Side-chain replacements in a nanobody against Thermotoga maritima glucokinase

The starting design is a 123-residue nanobody modelled against a charged, largely helical surface of glucokinase from Thermotoga maritima. All structures and effects on binding here are computed guesses, presumably reasonable ones, and none has been measured.

Target: MPKLKLIGVDLGGTTFSVGLVSEDGKILKKVTRDTLVENGKEDVIRRIAETILEVSDGEEAPYVGIGSPGSIDRENGIVRFSPNFPDWHNVPLTDELAKRTGKKVFLENDANAFVLGEKWFGAGRGHDHIVALTLGTGIGGGVVTHGYLLTGRDGIGAELGHVVVEPNGPMCNCGTRGCLEAVASATAIRRFLREGYKKYHSSLVYKLAGSPEKADAKHLFDAARQGDRFALMIRDRVVDALARAVAGYIHIFNPEIVIIGGGISRAGEILFGPLREKVVDYIMPSFVGTYEVVASPLVEDAGILGAASIIKERIGG

Starting design: EVQLVESGGGLVQPGGSLRLSCAASGMTFHWYDMQWVRQAPGKGLEWVSDINFDSGQTEYPDSVKGRFTISRDNAKNTLYLQMNSLRPEDTAVYYCARDEYDQETGDYTFDVRGQGTLVTVSS

The predicted pose of the binder on its target:
């Protein structure tokens, strides 16, 4: 009997990736291309379709899952708009790709695809109540409750990165102050390090990075492990922000597991140890012992696996 | 709203001492470096002292060095300025300020500050 393969498309503003994925979540083939948004939406769609056909050549892979940034109409497979694609307005992406590939195509928001990837292939397997965060350039999040993705009334629910965790704190690109994203993202960490250089240039962070322009989360956590006072202050600020947000998610969703991915999650116990301790300070006693906080096991493949998991979610669970 | 409320100002003779306090609310005090700045009658804002988040570094201009001491109590969300050997030229409104970085100038600003407390040094 032929075994069906899954096709996952991780669509980004700079690059897109297409992966051929086994039913158990192994990436069998992967192709990455520049998105070339400036060439127009027809060129982008054509190049995605060509890459889908390249990756699936000679394989039984009738289904495609696409994770896309921005606002989507998942029922009709439409990208309403995205900051990453300025000329995209109500693009019927799944229909356009189905026409070019002969495959059935499903669309989901990229942050929601991430939690689905954890549900089907990651630390969320076997759980019906999942909260997931990805700590990258921004902070994306998703929620599975009662085994189903939480989407909200208009399909835009679970913007977990935009809960306010620091009153009158740093400005967020969403237009408010003190969002989790504005404090705990990779972008936020780089900003704190760039802004701190004038006063804290003797910090180990800058010796490790070689310059303030190159300083990032890796240098932060390496310096914090060595007891650098400035690095520990920023680490503690990031931990406090995450703990406040996670405590809120615990109270609201009563999850079995909270999964944290993205590049910052690679910090390990310098981040997760203090985080687990600090969460306890912010939750009601009845929630102690009801959840786990873990790093995502999916690492650099999370985008493709998240996109592929859309297929499993839509077809039959 | 960030609120910084200065107190402890008043009339004092030359050579005297005063201790200023600043109560902070609406912010997470211990994550921010803090300053004192002053404005003498008819003049612009003048930097008086700076303290980092954990009290490990303090700085002063030559005009007050050795006479003024900045300190903070992070548990009480309070900034202090101990002013000794006061001179008539120290007469000013004293402001507590949170350090704000301005990327365009590459320097810190005084935009987040309190309403001030008046110190008058006069015989």
């Amino acid at each position: 009997m032929p075994k069906l393969k899954l096709i996952g498309v991780d669509l980004g503003g700079t690059t897109f990736s297409v992966g051929l994925v086994s039913e158990d979540g192994k990436i069998l083939k992967k192709v990455t291309r520049d998105t070339l948004v400036e060439n127009g939406k027809e060129d982008v769609i054509r190049r995605i379709a060509e890459t889908i056909l390249e990756v699936s050549d000679g394989e039984e892979a009738p289904y495609v899952g696409i994770g896309s940034p921005g606002s989507i109409d998942r029922e009709n497979g439409i990208v309403r708009f995205s900051p990453n694609f300025p000329d995209w307005h109500n693009v019927p992406l799944t229909d356009e790709l189905a026409k070019r590939t002969g495959k059935k195509v499903f669309l989901e928001n990229d942050a929601n695809a991430f939690v689905l990837g954890e549900k089907w292939f990651g630390a969320g397997r076997g759980h019906d109540h999942i909260v997931a965060l990805t700590l990258g350039t921004g902070i994306g999040g998703g929620v599975v409750t009662h085994g189903y993705l939480l989407t909200g009334r208009d399909g835009i629910g679970a913007e977990l990165g935009h809960v306010v965790v620091e009153p009158n704190g740093p400005m967020c690109n969403c237009g408010t102050r003190g969002c989790l994203e504005a404090v705990a993202s990779a972008t936020a960490i780089r900003r704190f390090l760039r802004e701190g250089y004038k006063k804290y240039h003797s910090s180990l962070v800058y010796k490790l990075a070689g310059s303030p322009e190159k300083a990032d989360a890796k240098h932060l956590f390496d310096a914090a492990r060595q007891g650098d006072r400035f690095a520990l202050m920023i680490r503690d600020r990031v931990v406090d922000a995450l703990a406040r947000a996670v405590a809120g998610y615990i109270h609201i969703f009563n999850p079995e597991i909270v999964i944290i991915g993205g590049g910052i999650s690679r910090a390990g116990e310098i981040l997760f140890g203090p985080l687990r301790e600090k969460v306890v300070d912010y939750i009601m006693p009845s929630f102690v012992g009801t959840y786990e906080v873990v790093a995502s096991p999916l690492v650099e493949d999370a985008g493709i696996l998240g996109a592929a998991s859309i297929i499993k979610e839509r077809i039959g669970g | 709203e960030v609120q910084l409320v200065e107190s402890g100002g008043g009339l004092v003779q030359p050579g005297g001492s005063l201790r200023l306090s600043c109560a902070a609310s609406g912010m997470t005090f211990h994550w921010y470096d803090m300053q004192w700045v002053r404005q003498a009658p008819g003049k612009g804002l003048e930097w008086v002292s700076d303290i980092n988040f954990d009290s490990g570094q303090t700085e002063y201009p030559d005009s007050v060095k050795g006479r003024f001491t900045i300190s903070r109590d992070n548990a009480k969300n309070t900034l202090y300025l101990q002013m000794n050997s006061l001179r008539p030229e120290d007469t000013a409104v004293y402001y507590c300020a949170r350090d704000e970085y301005d990327q365009e100038t590459g320097d810190y600003t005084f935009d987040v500050r309190g309403q001030g407390t008046l110190v008058t040094v006069s015989s």

Numbering is sequential along each chain, not by an antibody scheme. The binder's Asp33, Asp50 and Asp99 form salt bridges with target Lys199. In CDR1, Trp31 lies against target Glu166, Met233, Arg237 and Asp240, while Phe53 in CDR2 rests on target Tyr200 and Met233. CDR3 covers target Glu195, Lys198 and Lys199. Each trial is compared with the parent, meaning the best design so far.

Trial 1 changes Met27 to Tyr in CDR1, where the methionine grazes target Pro167. As a result, predicted affinity increases, and Tyr27 is carried forward. The ring brushes target Pro167 and Asn168, while binder Tyr32 loses its hydrogen bond to target Glu166. These contacts do not clearly explain the gain.

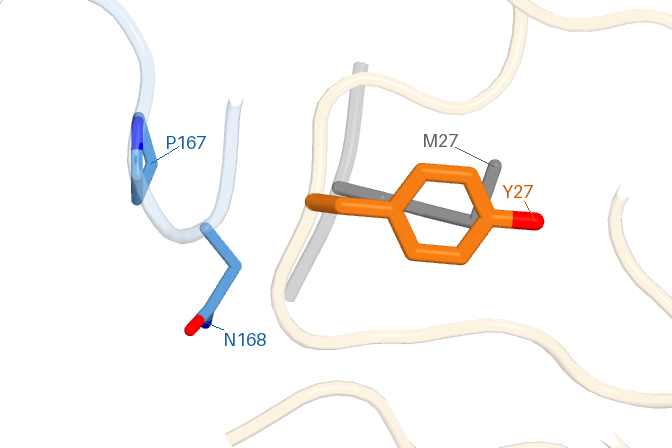
Met27 to Tyr beside target Pro167 and Asn168, with the old side chain gray, the new one orange and target residues blue. The close-ups each come from a single predicted structure, whose polar contacts are dashed; a bond that most other predictions lack is treated as absent in the text.

Trial 2 combines Tyr32 to Asp in CDR1 with Phe53 to Met in CDR2. The tyrosine hydrogen-bonds to target Arg237, and the phenylalanine sits against target Tyr200 and Met233. Owing to this pair, the modelled complex weakens greatly, and the parent stays. No reliable pose emerges, so new contacts cannot be described. Removing both aromatic rings may cost too much buried surface, but this trial cannot apportion the blame.

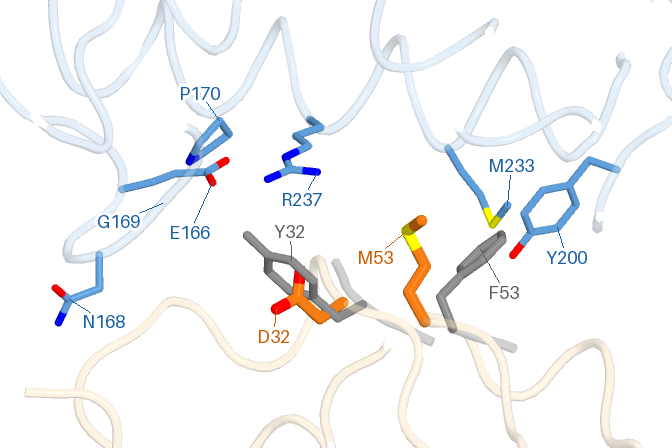
Tyr32 to Asp and Phe53 to Met, with target residues including Glu166, Tyr200, Met233 and Arg237.

Trial 3 changes His30 to Gln, at a CDR1 position with no lasting target contact. After this replacement, predicted affinity is about the same, and the parent is kept. Glutamine finds no partner either, which probably explains the indifference, although some polar contacts shift in CDR3.

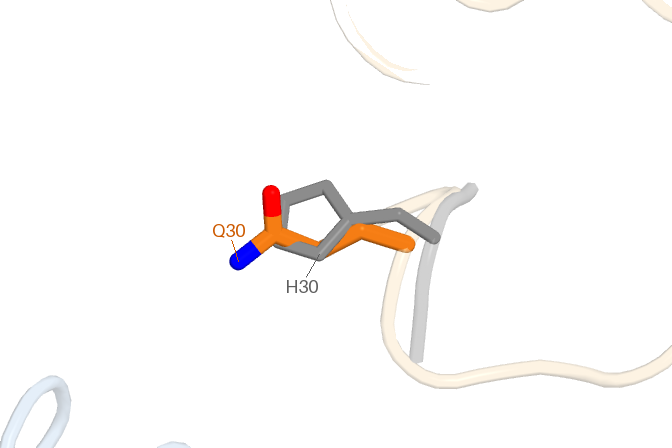
His30 to Gln, with no target residue near enough to draw.

Trial 4 pairs Phe53 to Met with Asp107 to Glu in CDR3. Phe53 contacts target Tyr200 and Met233, and Asp107 leans on target Lys198 in a salt bridge. Given both replacements, the binder is expected to bind much as before, so neither is adopted. Met53 retains the contact with Met233, Glu107 preserves the bridge, and binder Asp54 settles against target Arg229 and Met233. This tolerance suggests that Tyr32 to Asp is the main problem in trial 2, though it is not tested alone.

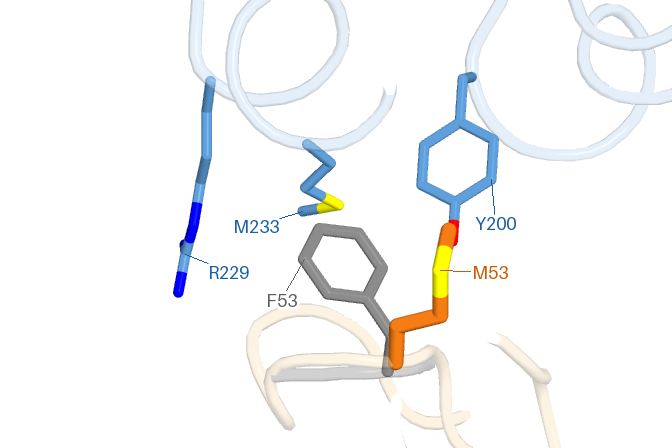
Phe53 to Met beside target Tyr200, Arg229 and Met233.

Trial 5 changes Gly56 to Asp in CDR2 and Tyr101 to His in CDR3. The glycine only just reaches target Arg229, and the tyrosine rests on target Glu195. What the pair does to predicted binding is leave it about as is, and the parent stands. Asp56 forms a salt bridge with Arg229 and His101 stays on Glu195, but other contacts disappear, including binder Asp99's bridge to target Lys199. Gains and losses may cancel.

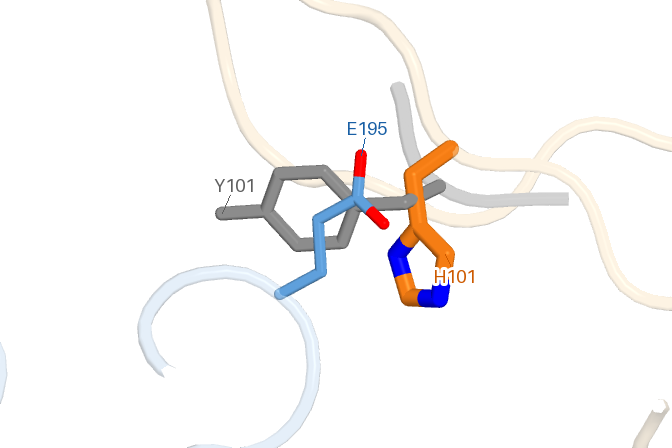
Tyr101 to His beside target Glu195.

Trial 6 combines His30 to Arg with Gln103 to Glu in CDR3. His30 has no steady partner, and Gln103 skims target Glu195. As a result of these replacements, computed affinity increases slightly, and both enter the parent. Glu103 makes a salt bridge with target Arg194, a plausible source of the gain, though neither replacement is isolated. Like charges may limit the benefit, since Glu103 is near target Glu195 and Arg30 is near target Lys278.

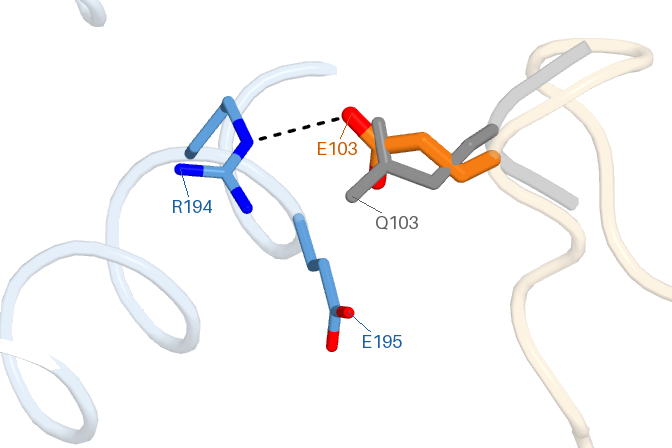
Gln103 to Glu beside target Arg194 and Glu195.

Trial 7 changes Arg30 to Lys, replacing the arginine near target Lys278. With this replacement, the modelled complex stays about as strong as before, and Arg30 remains. Lysine avoids the close approach of like charges but makes no steady contact. Together with trial 3, this suggests that position 30 matters little.

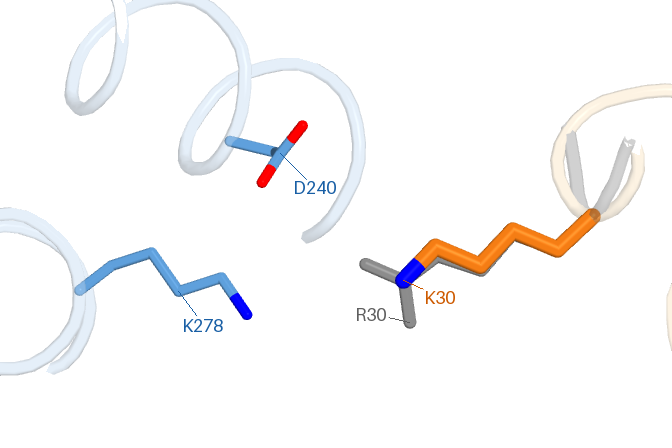
Arg30 to Lys, with target Asp240 and Lys278.

Trial 8 changes Asp99 to Trp in CDR3, where the aspartate forms a salt bridge with target Lys199. After this replacement, predicted affinity is lower, and the parent is unchanged. Tryptophan finds no stable contact, and binder Asp107 also loses its bridge to target Lys198. A bulky neutral ring cannot supply the charge pairing and probably disturbs the loop too.

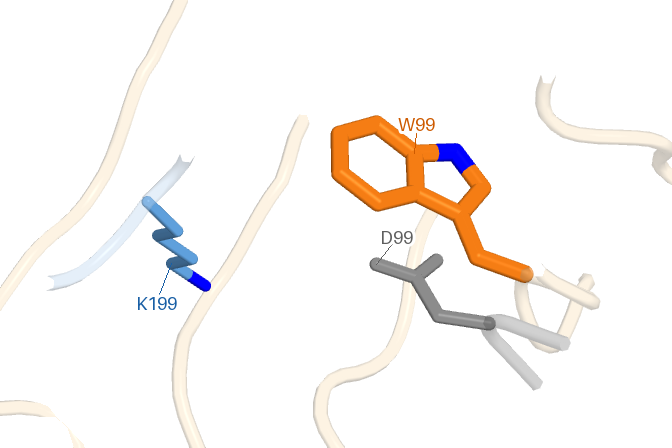
Asp99 to Trp, with target Lys199.

Trial 9 changes Tyr108 to Asp in CDR3. The tyrosine hydrogen-bonds to the backbone of target Glu195 and lies along target Lys199. If given this replacement, the binder is predicted to bind worse, so Tyr108 stays. Aspartate merely brushes target Lys198 and Lys199, and the links from binder Tyr32 to target Arg237 and binder Glu103 to target Arg194 are lost. An acid looks attractive beside lysines, but this one seems too short to replace the ring's packing and hydrogen bond.

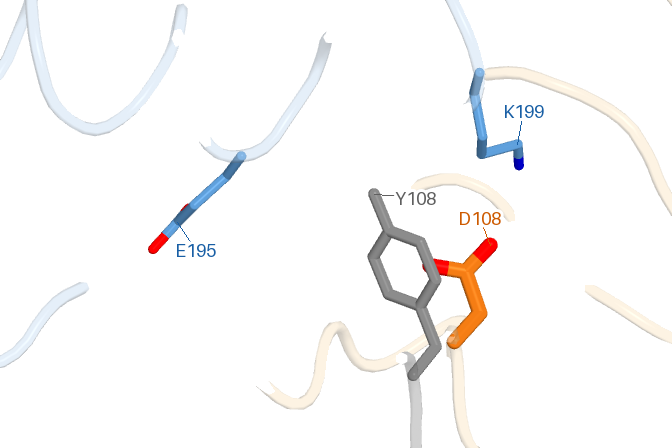
Tyr108 to Asp, with target Glu195 and Lys199.

Trial 10 changes Asp99 to Glu, again replacing the acid paired with target Lys199. What this does to predicted binding is strengthen it, and Glu99 joins the parent. The same salt bridge is present, so the contacts alone do not explain the gain. The extra methylene may let the carboxylate meet the lysine more comfortably, while keeping the charge that tryptophan lacks.

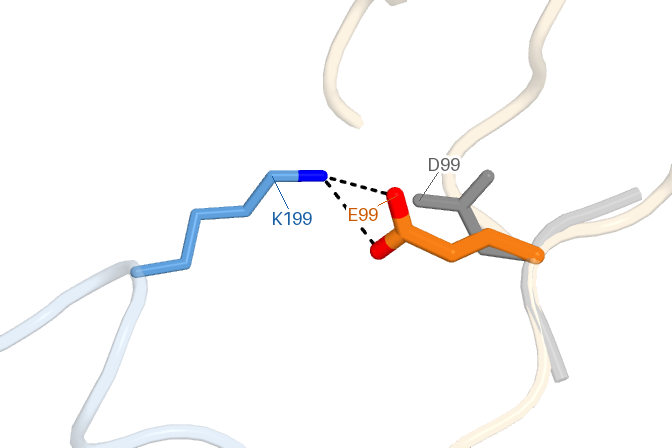
Asp99 to Glu, with target Lys199.

Trial 11 changes Gly106 to Glu in CDR3, where the glycine lightly touches target Lys198. Computed affinity holds roughly level as a result, and the parent is retained. Glutamate also only grazes Lys198, and binder Trp31 slips off target Met233. An opposite charge nearby apparently adds little without a salt bridge.

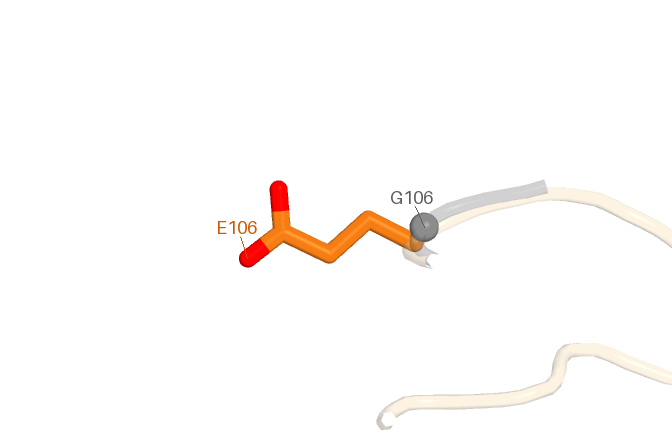
Gly106 to Glu, with no target residue close enough to show.

Trial 12 changes Thr28 to Ile in CDR1, where the threonine makes glancing contact with target Glu166 and Pro167. Owing to this replacement, the modelled complex strengthens, and Ile28 is carried forward. Isoleucine nestles against Glu166. It keeps threonine's branched shape but offers more hydrocarbon, which probably suits the nonpolar stem of the glutamate.

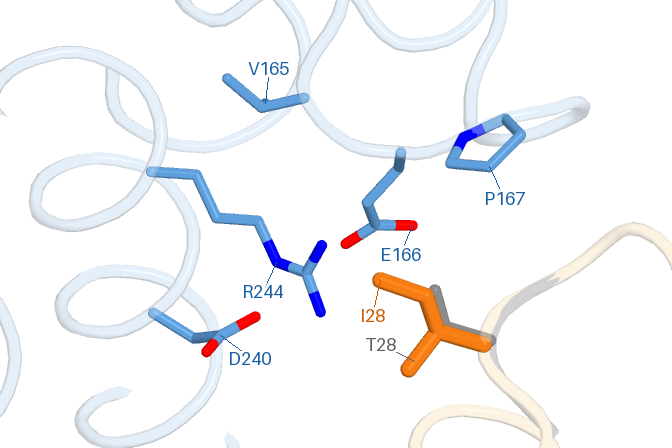
Thr28 to Ile, with target Val165, Glu166, Pro167, Asp240 and Arg244.

Trial 13 makes Tyr108 to Asp in the updated parent, where the tyrosine lies against target Lys198 and Lys199 and hydrogen-bonds to the backbone of target Glu195. After the replacement, predicted affinity is lower, and the parent stays. Aspartate again scarcely reaches the lysines, and binder Glu103 again loses its bridge to target Arg194. The repeat suggests that the ring both covers the lysines and steadies CDR3.

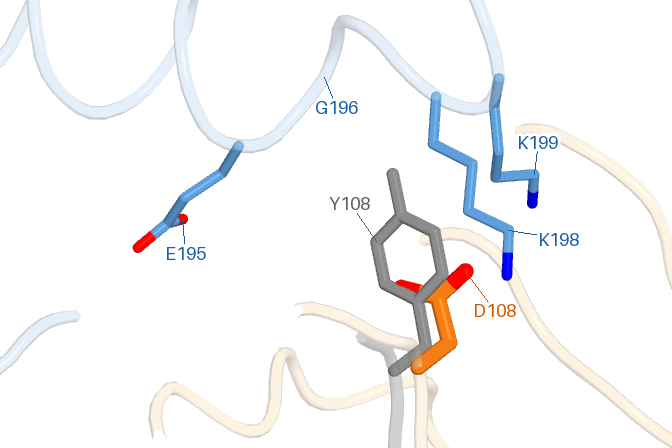
Tyr108 to Asp, with target Glu195, Gly196, Lys198 and Lys199.

Trial 14 changes Ile28 to Glu, replacing the side chain resting on target Glu166. Given this replacement, the binder is expected to bind worse, and Ile28 remains. Glutamate gains a salt bridge with target Arg244 but gives up the packing on Glu166, which binder Trp31 now touches. The bridge probably does not repay the cost of swapping a nonpolar contact for a charge near target Glu166 and Asp240.

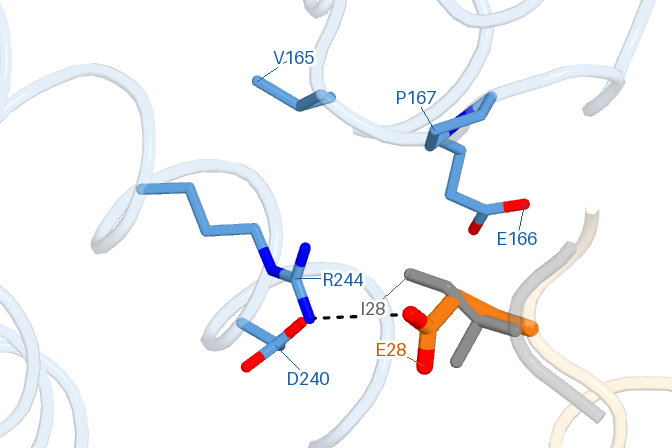
Ile28 to Glu, with target Val165, Glu166, Pro167, Asp240 and Arg244.

The best design overall comes from trial 12 and carries Met27 to Tyr, Thr28 to Ile, His30 to Arg, Asp99 to Glu and Gln103 to Glu. It is predicted to bind far better than the start, with a confidently modelled interface in which binder Arg30 also pairs with target Asp240.

Final design: EVQLVESGGGLVQPGGSLRLSCAASGYIFRWYDMQWVRQAPGKGLEWVSDINFDSGQTEYPDSVKGRFTISRDNAKNTLYLQMNSLRPEDTAVYYCAREEYDEETGDYTFDVRGQGTLVTVSS

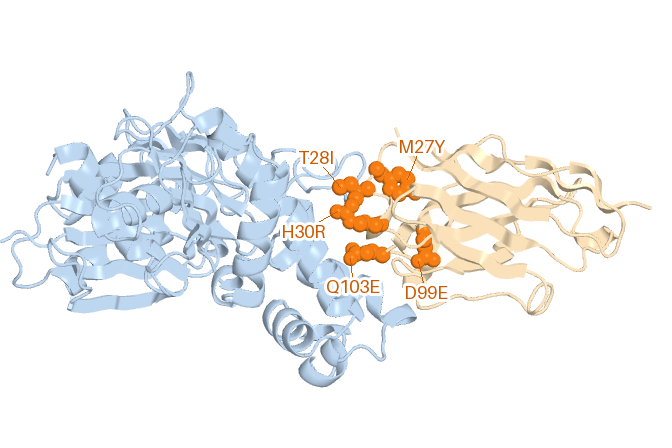
The final complex, with the target pale blue, the binder pale orange and side chains that differ from the start as orange spheres.

Against this target, the predictions favor acids placed to reach its basic residues: binder Asp33 and Glu99 at target Lys199, Asp107 at target Lys198, Asp54 at target Arg229 and, less certainly, Glu103 at target Arg194. At position 99, glutamate is preferred to aspartate. They also favor nonpolar packing on this charged surface, with Ile28 on target Glu166 and Tyr108 across target Lys198 and Lys199. Tyrosine is preferred to methionine at 27, for unclear reasons. The binder's Trp31, Tyr32 and Phe53 cover the target helix bearing Met233 and Arg237. Of these, Tyr32 looks worth preserving, position 53 appears to accept methionine, and Trp31 is untested. Binder positions 30, 56, 101 and 106 seem tolerant of the replacements tried.

The predictions argue against a bulky neutral residue at 99, and against trading a well-placed nonpolar or aromatic side chain for an acid at 28, 108 and probably 32, even with a target lysine or arginine close by.